An arginine sits on a strand of our target, close to a pair of aspartates, so that opposite charges share one small patch of surface. The target is an SRPBCC family protein from Actinomycetes, possibly a single domain of it, and the binder is a nanobody of 113 residues.

Target sequence: MMGVMTVTATGAATPELAWRRSYYLQRWTAWAPHLTGVDADTPTLAAGTRGRVEILRIATARFRILRVNPQARTWTWRVRVGPLNLLLDHGLDELPTGTRAWVRIRGPWLILALYRPLMWWALRRLVSATNLGTTLGTDKT

Starting nanobody: EVQLVESGGGVVQPGGSLRLSCVASRIIFRSEFMAWYRQTPGNQRDWLATISRDGDPRYADSVKGRFTVSRDNAKNTVYLQMNSLRPEDTALYYCRDSFRGYWGQGTLVTVSS

Here is the predicted structure of the unmutated complex.
């Protein structure tokens, strides 16, 4: 029932750009299209940060950031969707021509399989050299 | 309708205090986190403080110890108590619902001798 899944993607963004996209939580909806809302107690990625994400406009998940290592460009968070718990480790590796993003996800195997294509899509956008602009929905006034 | 309305800004001497209020529509006030930001001309908005629905605050280092965020869920209102004000605290202050990205119109705080 429980499994571990790793998803990777490579792209031309610098590790610094990809890290900034991860580090500022309001930018998550710009590269992770399955996330349609983010609500957190800090605007940046920090250990102990709590929040919630809206997924595909139909589900809400609560999260807690467990660890952040800016030098290694890695971070870990736990996500709860009802009775489901996921543990996610993220990282960015420098490549000669860009960045490889990876995520290791622990959780129920069927959920991991369904999440795989969405996560791959998000990681591709995370490491894309294209300017994704400002986060959507951040300025409503 | 979704609305955020800040109030309580004004002119105060250095070392003085002000309390800002942000009244939110019921839809906005259901957000888990509400936050205060400020902006000086020509600069991006800076995060100051966030408060959870349960009343747990977080603060930026620049204001920790001087500012206190609180909320009154019965009144759909979030407060920012600002003490020991300095001239560099002069700014337009905004309340924000970060989940949906709503901003209020802002309330001006001027700290001058």
């Amino acid at each position: 029932m429980m499994g571990v899944m790793t998803v990777t993607a490579t792209g031309a963004a610098t590790p610094e750009l990809a890290w900034r996209r991860s580090y500022y939580l309001q930018r998550w909806t710009a590269w992770a299209p399955h996330l349609t809302g983010v609500d957190a107690d800090t605007p940046t990625l920090a250990a102990g940060t709590r929040g919630r994400v809206e997924i595909l406009r139909i589900a809400t998940a609560r999260f807690r950031i467990l660890r952040v290592n800016p030098q290694a460009r890695t971070w870990t968070w736990r996500v709860r969707v009802g009775p489901l718990n996921l543990l996610l480790d993220h990282g960015l590796d420098e490549l000669p021509t860009g960045t490889r993003a990876w995520v290791r996800i622990r959780g129920p195997w069927l959920i991991l399989a369904l999440y795989r294509p969405l996560m791959w899509w998000a990681l591709r956008r995370l490491v894309s050299a294209t300017n994704l602009g400002t986060t959507l929905g951040t300025d409503k006034t | 309708e979704v609305q955020l309305v800040e109030s309580g800004g004004g002119v105060v001497q250095p070392g003085g205090s002000l309390r800002l209020s942000c009244v939110a529509s019921r839809i906005i006030f259901r957000s888990e986190f509400m936050a205060w930001y400020r902006q000086t001309p020509g600069n991006q908005r800076d995060w100051l403080a966030t408060i959870s629905r349960d009343g747990d605050p977080r603060y930026a280092d620049s204001v920790k110890g001087r500012f206190t965020v609180s909320r009154d869920n019965a009144k759909n209102t979030v407060y920012l108590q600002m003490n020991s004000l300095r001239p560099e605290d002069t700014a337009l202050y905004y309340c924000r619902d970060s989940f949906r990205g709503y901003w209020g119109q802002g309330t001006l705080v001027t700290v001058s001798s």

Every structure and outcome here was computed, and none was measured. Residues are numbered sequentially along each chain, rather than by an antibody scheme.

In the starting model, the binder's Phe33, in CDR1, lay across the target's Asp39, Ala40, Asp41, Arg50 and Gly51. From CDR2, Asp56 formed a salt bridge with that arginine, and Arg58 formed one with Asp41. Each mutant carried swaps in the binder and was compared with the template, meaning the best design up to that point.

We began with Phe33His and Arg96Gln, which were predicted to diminish binding. The histidine hydrogen-bonded to the target's Asp39 but gave up the phenylalanine's packing against Arg50 and Gly51, while Gln96, in CDR3, bonded to the target's Gln26. The binder also lost Asp56's salt bridge and Thr50's bond to the target backbone. The new polar contacts apparently could not repay those losses.

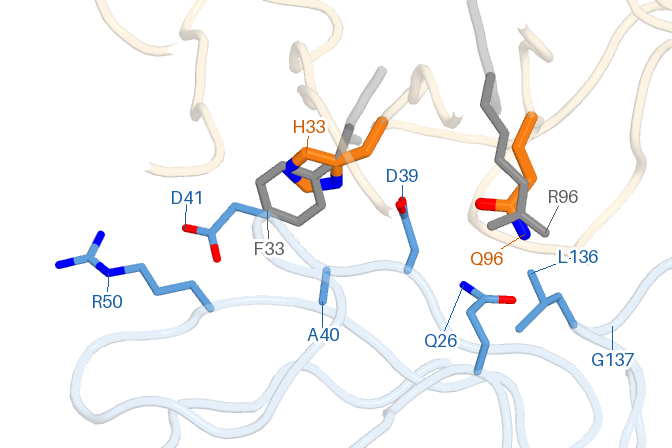
Phe33His and Arg96Gln near the target's Gln26, Asp39, Asp41 and Arg50, with old side chains gray, new ones orange and target residues blue. The close-ups each come from a single predicted structure, whose polar contacts are dashed; some don't hold up in repeat predictions, and the text doesn't count them.

Ser31His with Ser98Asn left predicted binding about the same. Both serines had only grazed the target. His31 found no stable partner, and Asn98 bonded to the backbone of the target's Ala40, while the binder's Glu32 lost its backbone bond to Asp39. Gain and loss may have cancelled.

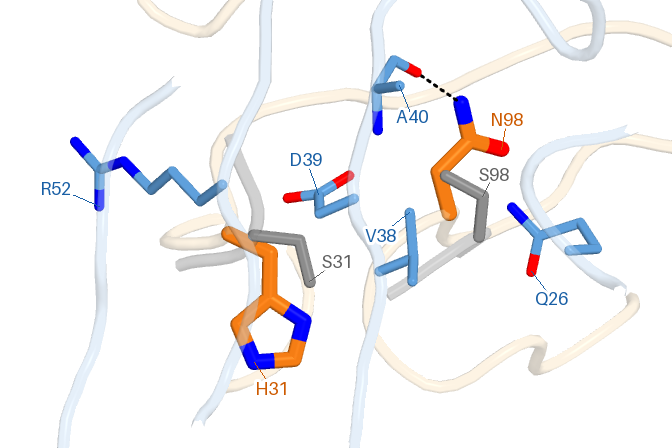
Ser31His and Ser98Asn with the target's Gln26, Asp39, Ala40 and Arg52.

Glu32Tyr and Phe33Gln, side by side in CDR1, were computed to be strongly unfavorable. The model could no longer place the nanobody reliably, so there were no new contacts to read. Losing the ring that covered the target's Asp39 to Asp41 was a plausible cause, though either swap could have contributed.

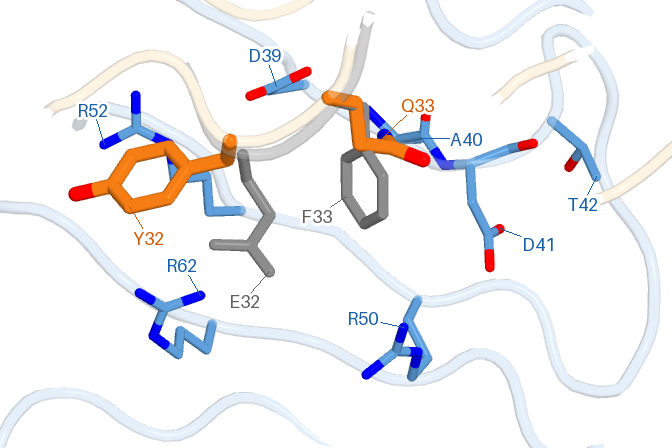
Glu32Tyr and Phe33Gln, laid onto the template's pose, with the target's Asp39, Asp41, Arg50 and Arg52.

Phe33Leu with Ser98Arg was also predicted to diminish binding sharply, again with no dependable binding mode. Leucine is hydrophobic but lacks a flat face, and arginine may have been too long for the serine's place near the target's Asp39.

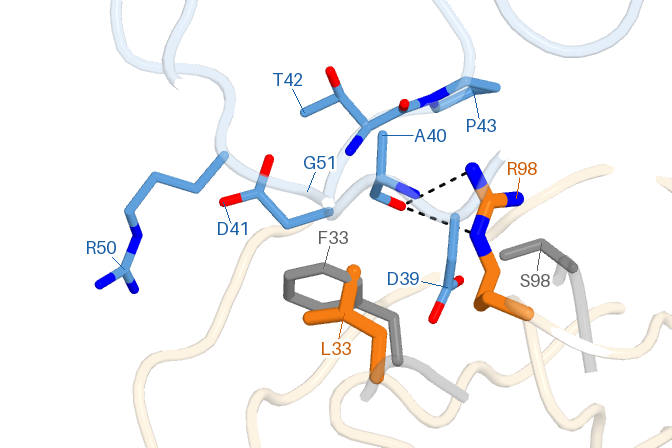
Phe33Leu and Ser98Arg with the target's Asp39, Ala40, Asp41 and Arg50.

For Arg96His and Ser98Pro, the computed effect was roughly neutral. Histidine brushed the target's Gln26 just as arginine had, and the proline's backbone bonded to that glutamine, while the binder's Arg58 came away from Thr42. We kept the starting template.

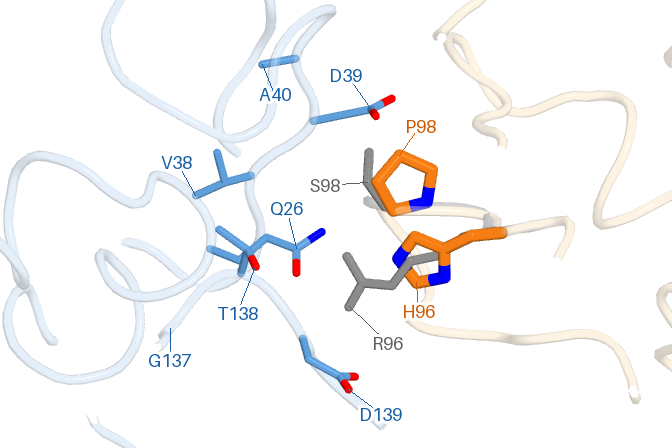
Arg96His and Ser98Pro with the target's Gln26, Val38, Asp39 and Ala40.

Next came Ile28Ser and Asp56Pro, which were predicted to boost binding. Position 28, in CDR1, had no lasting target contact either way, and proline traded the salt bridge to the target's Arg50 for a glancing touch. The contacts did not explain the gain, although proline may have stiffened CDR2. Both swaps entered the template, where the binder's Ser98 now hydrogen-bonded to Asp39.

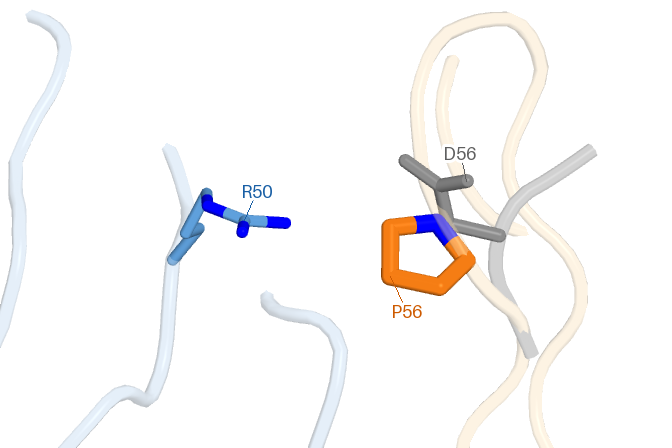
Asp56Pro beside the target's Arg50.

Arg58Tyr with Ser98Thr was computed to be highly unfavorable, leaving the complex's arrangement uncertain. Arg58 had rested against the target's Asp41 and Thr42 and paired with the aspartate's charge, which tyrosine cannot do. Threonine retained serine's hydroxyl, making the lost arginine the likelier cause.

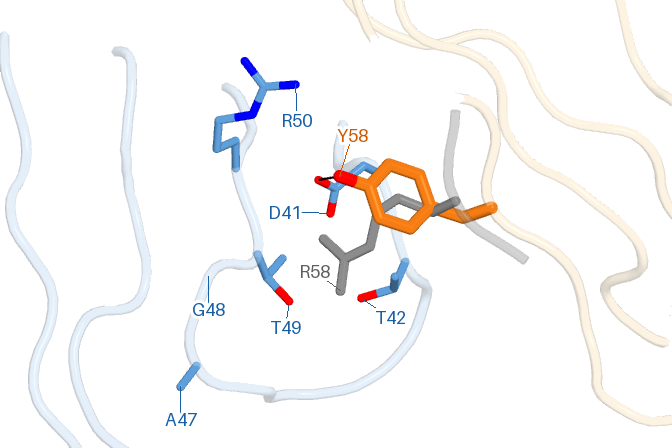
Arg58Tyr with the target's Asp41, Thr42, Ala47 and Gly48.

Phe33Leu and Arg58Lys were predicted to diminish binding greatly, and no convincing complex emerged. Both original residues had pressed against the target's Asp41. Lysine kept the charge without arginine's flat, hydrogen-bonding head, but with the ring also gone, we could not judge it separately.

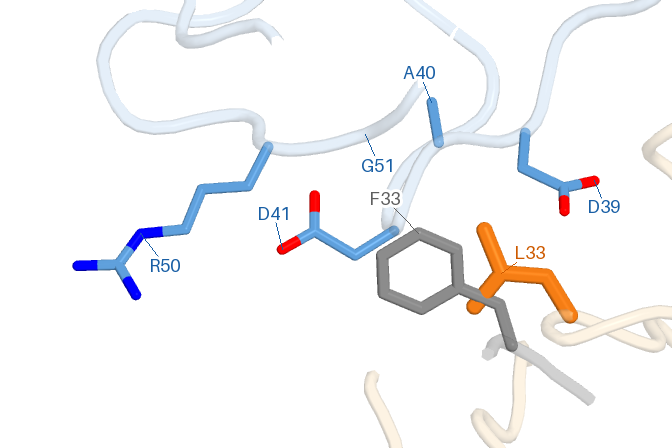
Phe33Leu with the target's Asp39, Ala40, Asp41 and Gly51.

Pro57Asn with Ser98Thr was computed to be favorable. Position 57, in CDR2, made no consistent target contact before or after. Thr98 preserved the hydrogen bond to the target's Asp39, and the neighboring Phe99 gained a backbone bond to it. Perhaps the branched threonine steadied CDR3, although credit belonged to the pair, and both were carried forward. Threonine's acceptance here also pointed back to Arg58Tyr as the earlier problem.

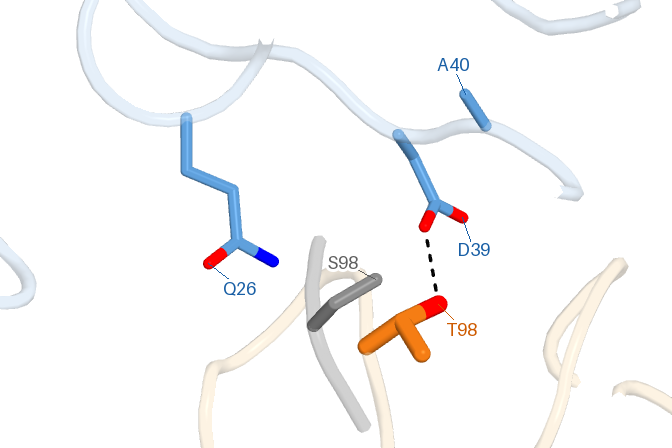
Ser98Thr with the target's Gln26, Asp39 and Ala40.

With Phe33Ala and Phe99Ile, binding was predicted to diminish steeply, and the nanobody's placement became unreliable. Both rings had leaned on the target's Asp39. Isoleucine retained some bulk, whereas alanine would have left most of the patch under position 33 uncovered.

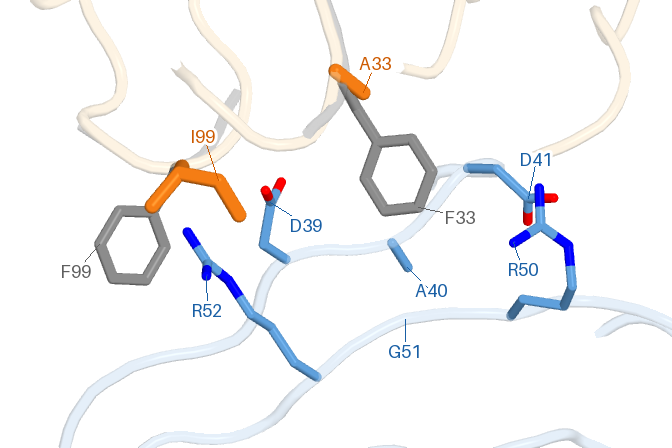
Phe33Ala and Phe99Ile, laid onto the template's pose, with the target's Asp39, Asp41, Arg50 and Arg52.

Phe33Leu with Arg96Asn was computed to be very unfavorable, without a trustworthy structure. Arg96 had no regular target contact in this template, so suspicion fell mainly on the missing ring over the target's Asp39 to Asp41.

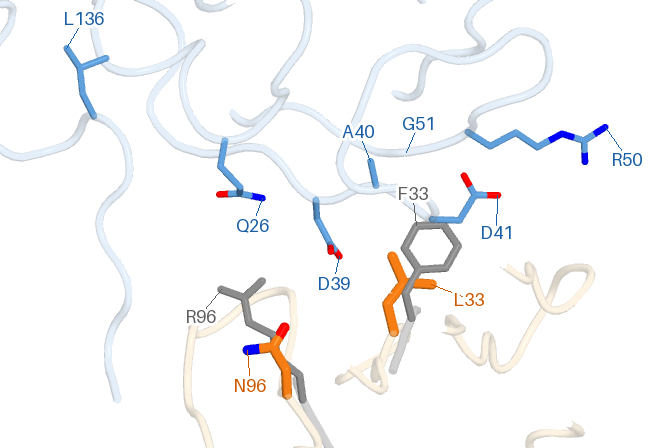
Phe33Leu and Arg96Asn with the target's Gln26, Asp39, Asp41 and Arg50.

Pro56Trp and Phe99Lys made little difference to predicted binding, and the template stood. Tryptophan lay against the target's Arg50, which proline had only skimmed. Lysine lost the packing against Asp39 but kept the backbone bond, which needs no particular side chain.

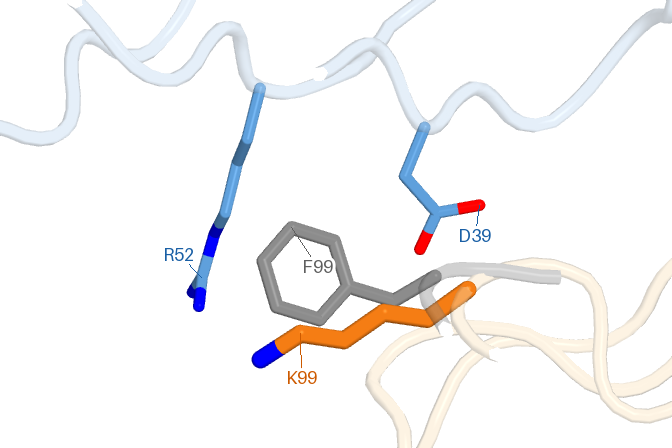
Phe99Lys with the target's Asp39 and Arg52.

Gly55Pro together with Phe99Ile was predicted to boost binding. Isoleucine preserved both the packing and the backbone bond at the target's Asp39. In CDR2, where glycine had hardly reached the target's Arg50, the backbones of Asp54, Pro55 and Pro56 now all hydrogen-bonded to it. Proline probably held the loop with its carbonyls facing the arginine, though its effect was not isolated. Both swaps joined the template, and isoleucine's acceptance suggested that Phe33Ala had driven the earlier loss.

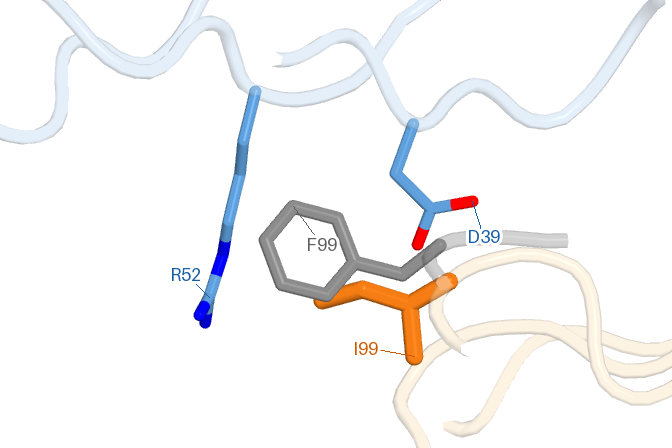
Phe99Ile with the target's Asp39 and Arg52.

Glu32Tyr with Phe33Tyr was computed to be unfavorable. Tyr33 kept the ring's packing and added a bond to the backbone of the target's Arg50. But Glu32 had by now formed salt bridges with the target's Arg52 and Arg62, and its replacement merely brushed Arg52. Losing that charge pairing seemed the likelier cost.

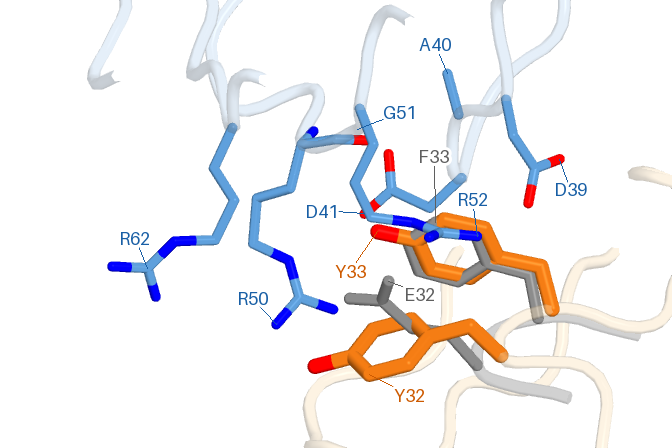
Glu32Tyr and Phe33Tyr with the target's Asp39, Arg50, Arg52 and Arg62.

Pro55Ile and Thr98Val were predicted to diminish binding severely, with no credible docking. Isoleucine would have loosened the turn facing the target's Arg50, and valine lacked the hydroxyl that bonded to Asp39. Either could have mattered.

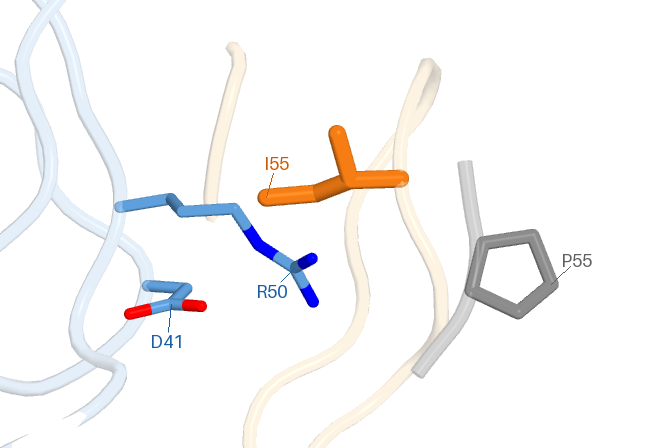
Pro55Ile with the target's Asp41 and Arg50.

The best design therefore combined Ile28Ser, Gly55Pro, Asp56Pro, Pro57Asn, Ser98Thr and Phe99Ile. It had a confidently modelled interface and was predicted to bind far better than the start.

Final nanobody: EVQLVESGGGVVQPGGSLRLSCVASRISFRSEFMAWYRQTPGNQRDWLATISRDPPNRYADSVKGRFTVSRDNAKNTVYLQMNSLRPEDTALYYCRDTIRGYWGQGTLVTVSS

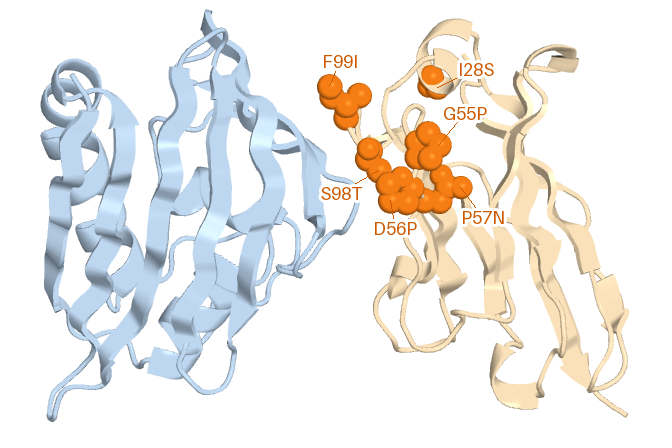
The whole final complex, with the target pale blue, the binder pale orange and side chains that differ from the start as orange spheres.

So what does this target want? The predictions favored phenylalanine at binder position 33, covering the target's Asp39 to Asp41, and arginine at 58, paired with Asp41 and bonded to the backbone of Ala47 and Gly48. They favored glutamate at 32, facing Arg52 and Arg62. The target's Arg50 was best served by the binder's Ser52 and a proline-shaped CDR2 backbone at 54 to 56. Its Asp39 suited a small hydroxyl side chain at 98 and a backbone bond from 99, where several side chains were tolerated. The binder's Trp47, against Thr42 and Pro43, and Thr50, against Asp41, completed the interface but were never varied.

Although swaps always came in pairs, the predictions argued against replacing Phe33, especially with a nonaromatic residue, against giving up Arg58 or Glu32, and against removing Pro55 and the Thr98 hydroxyl together.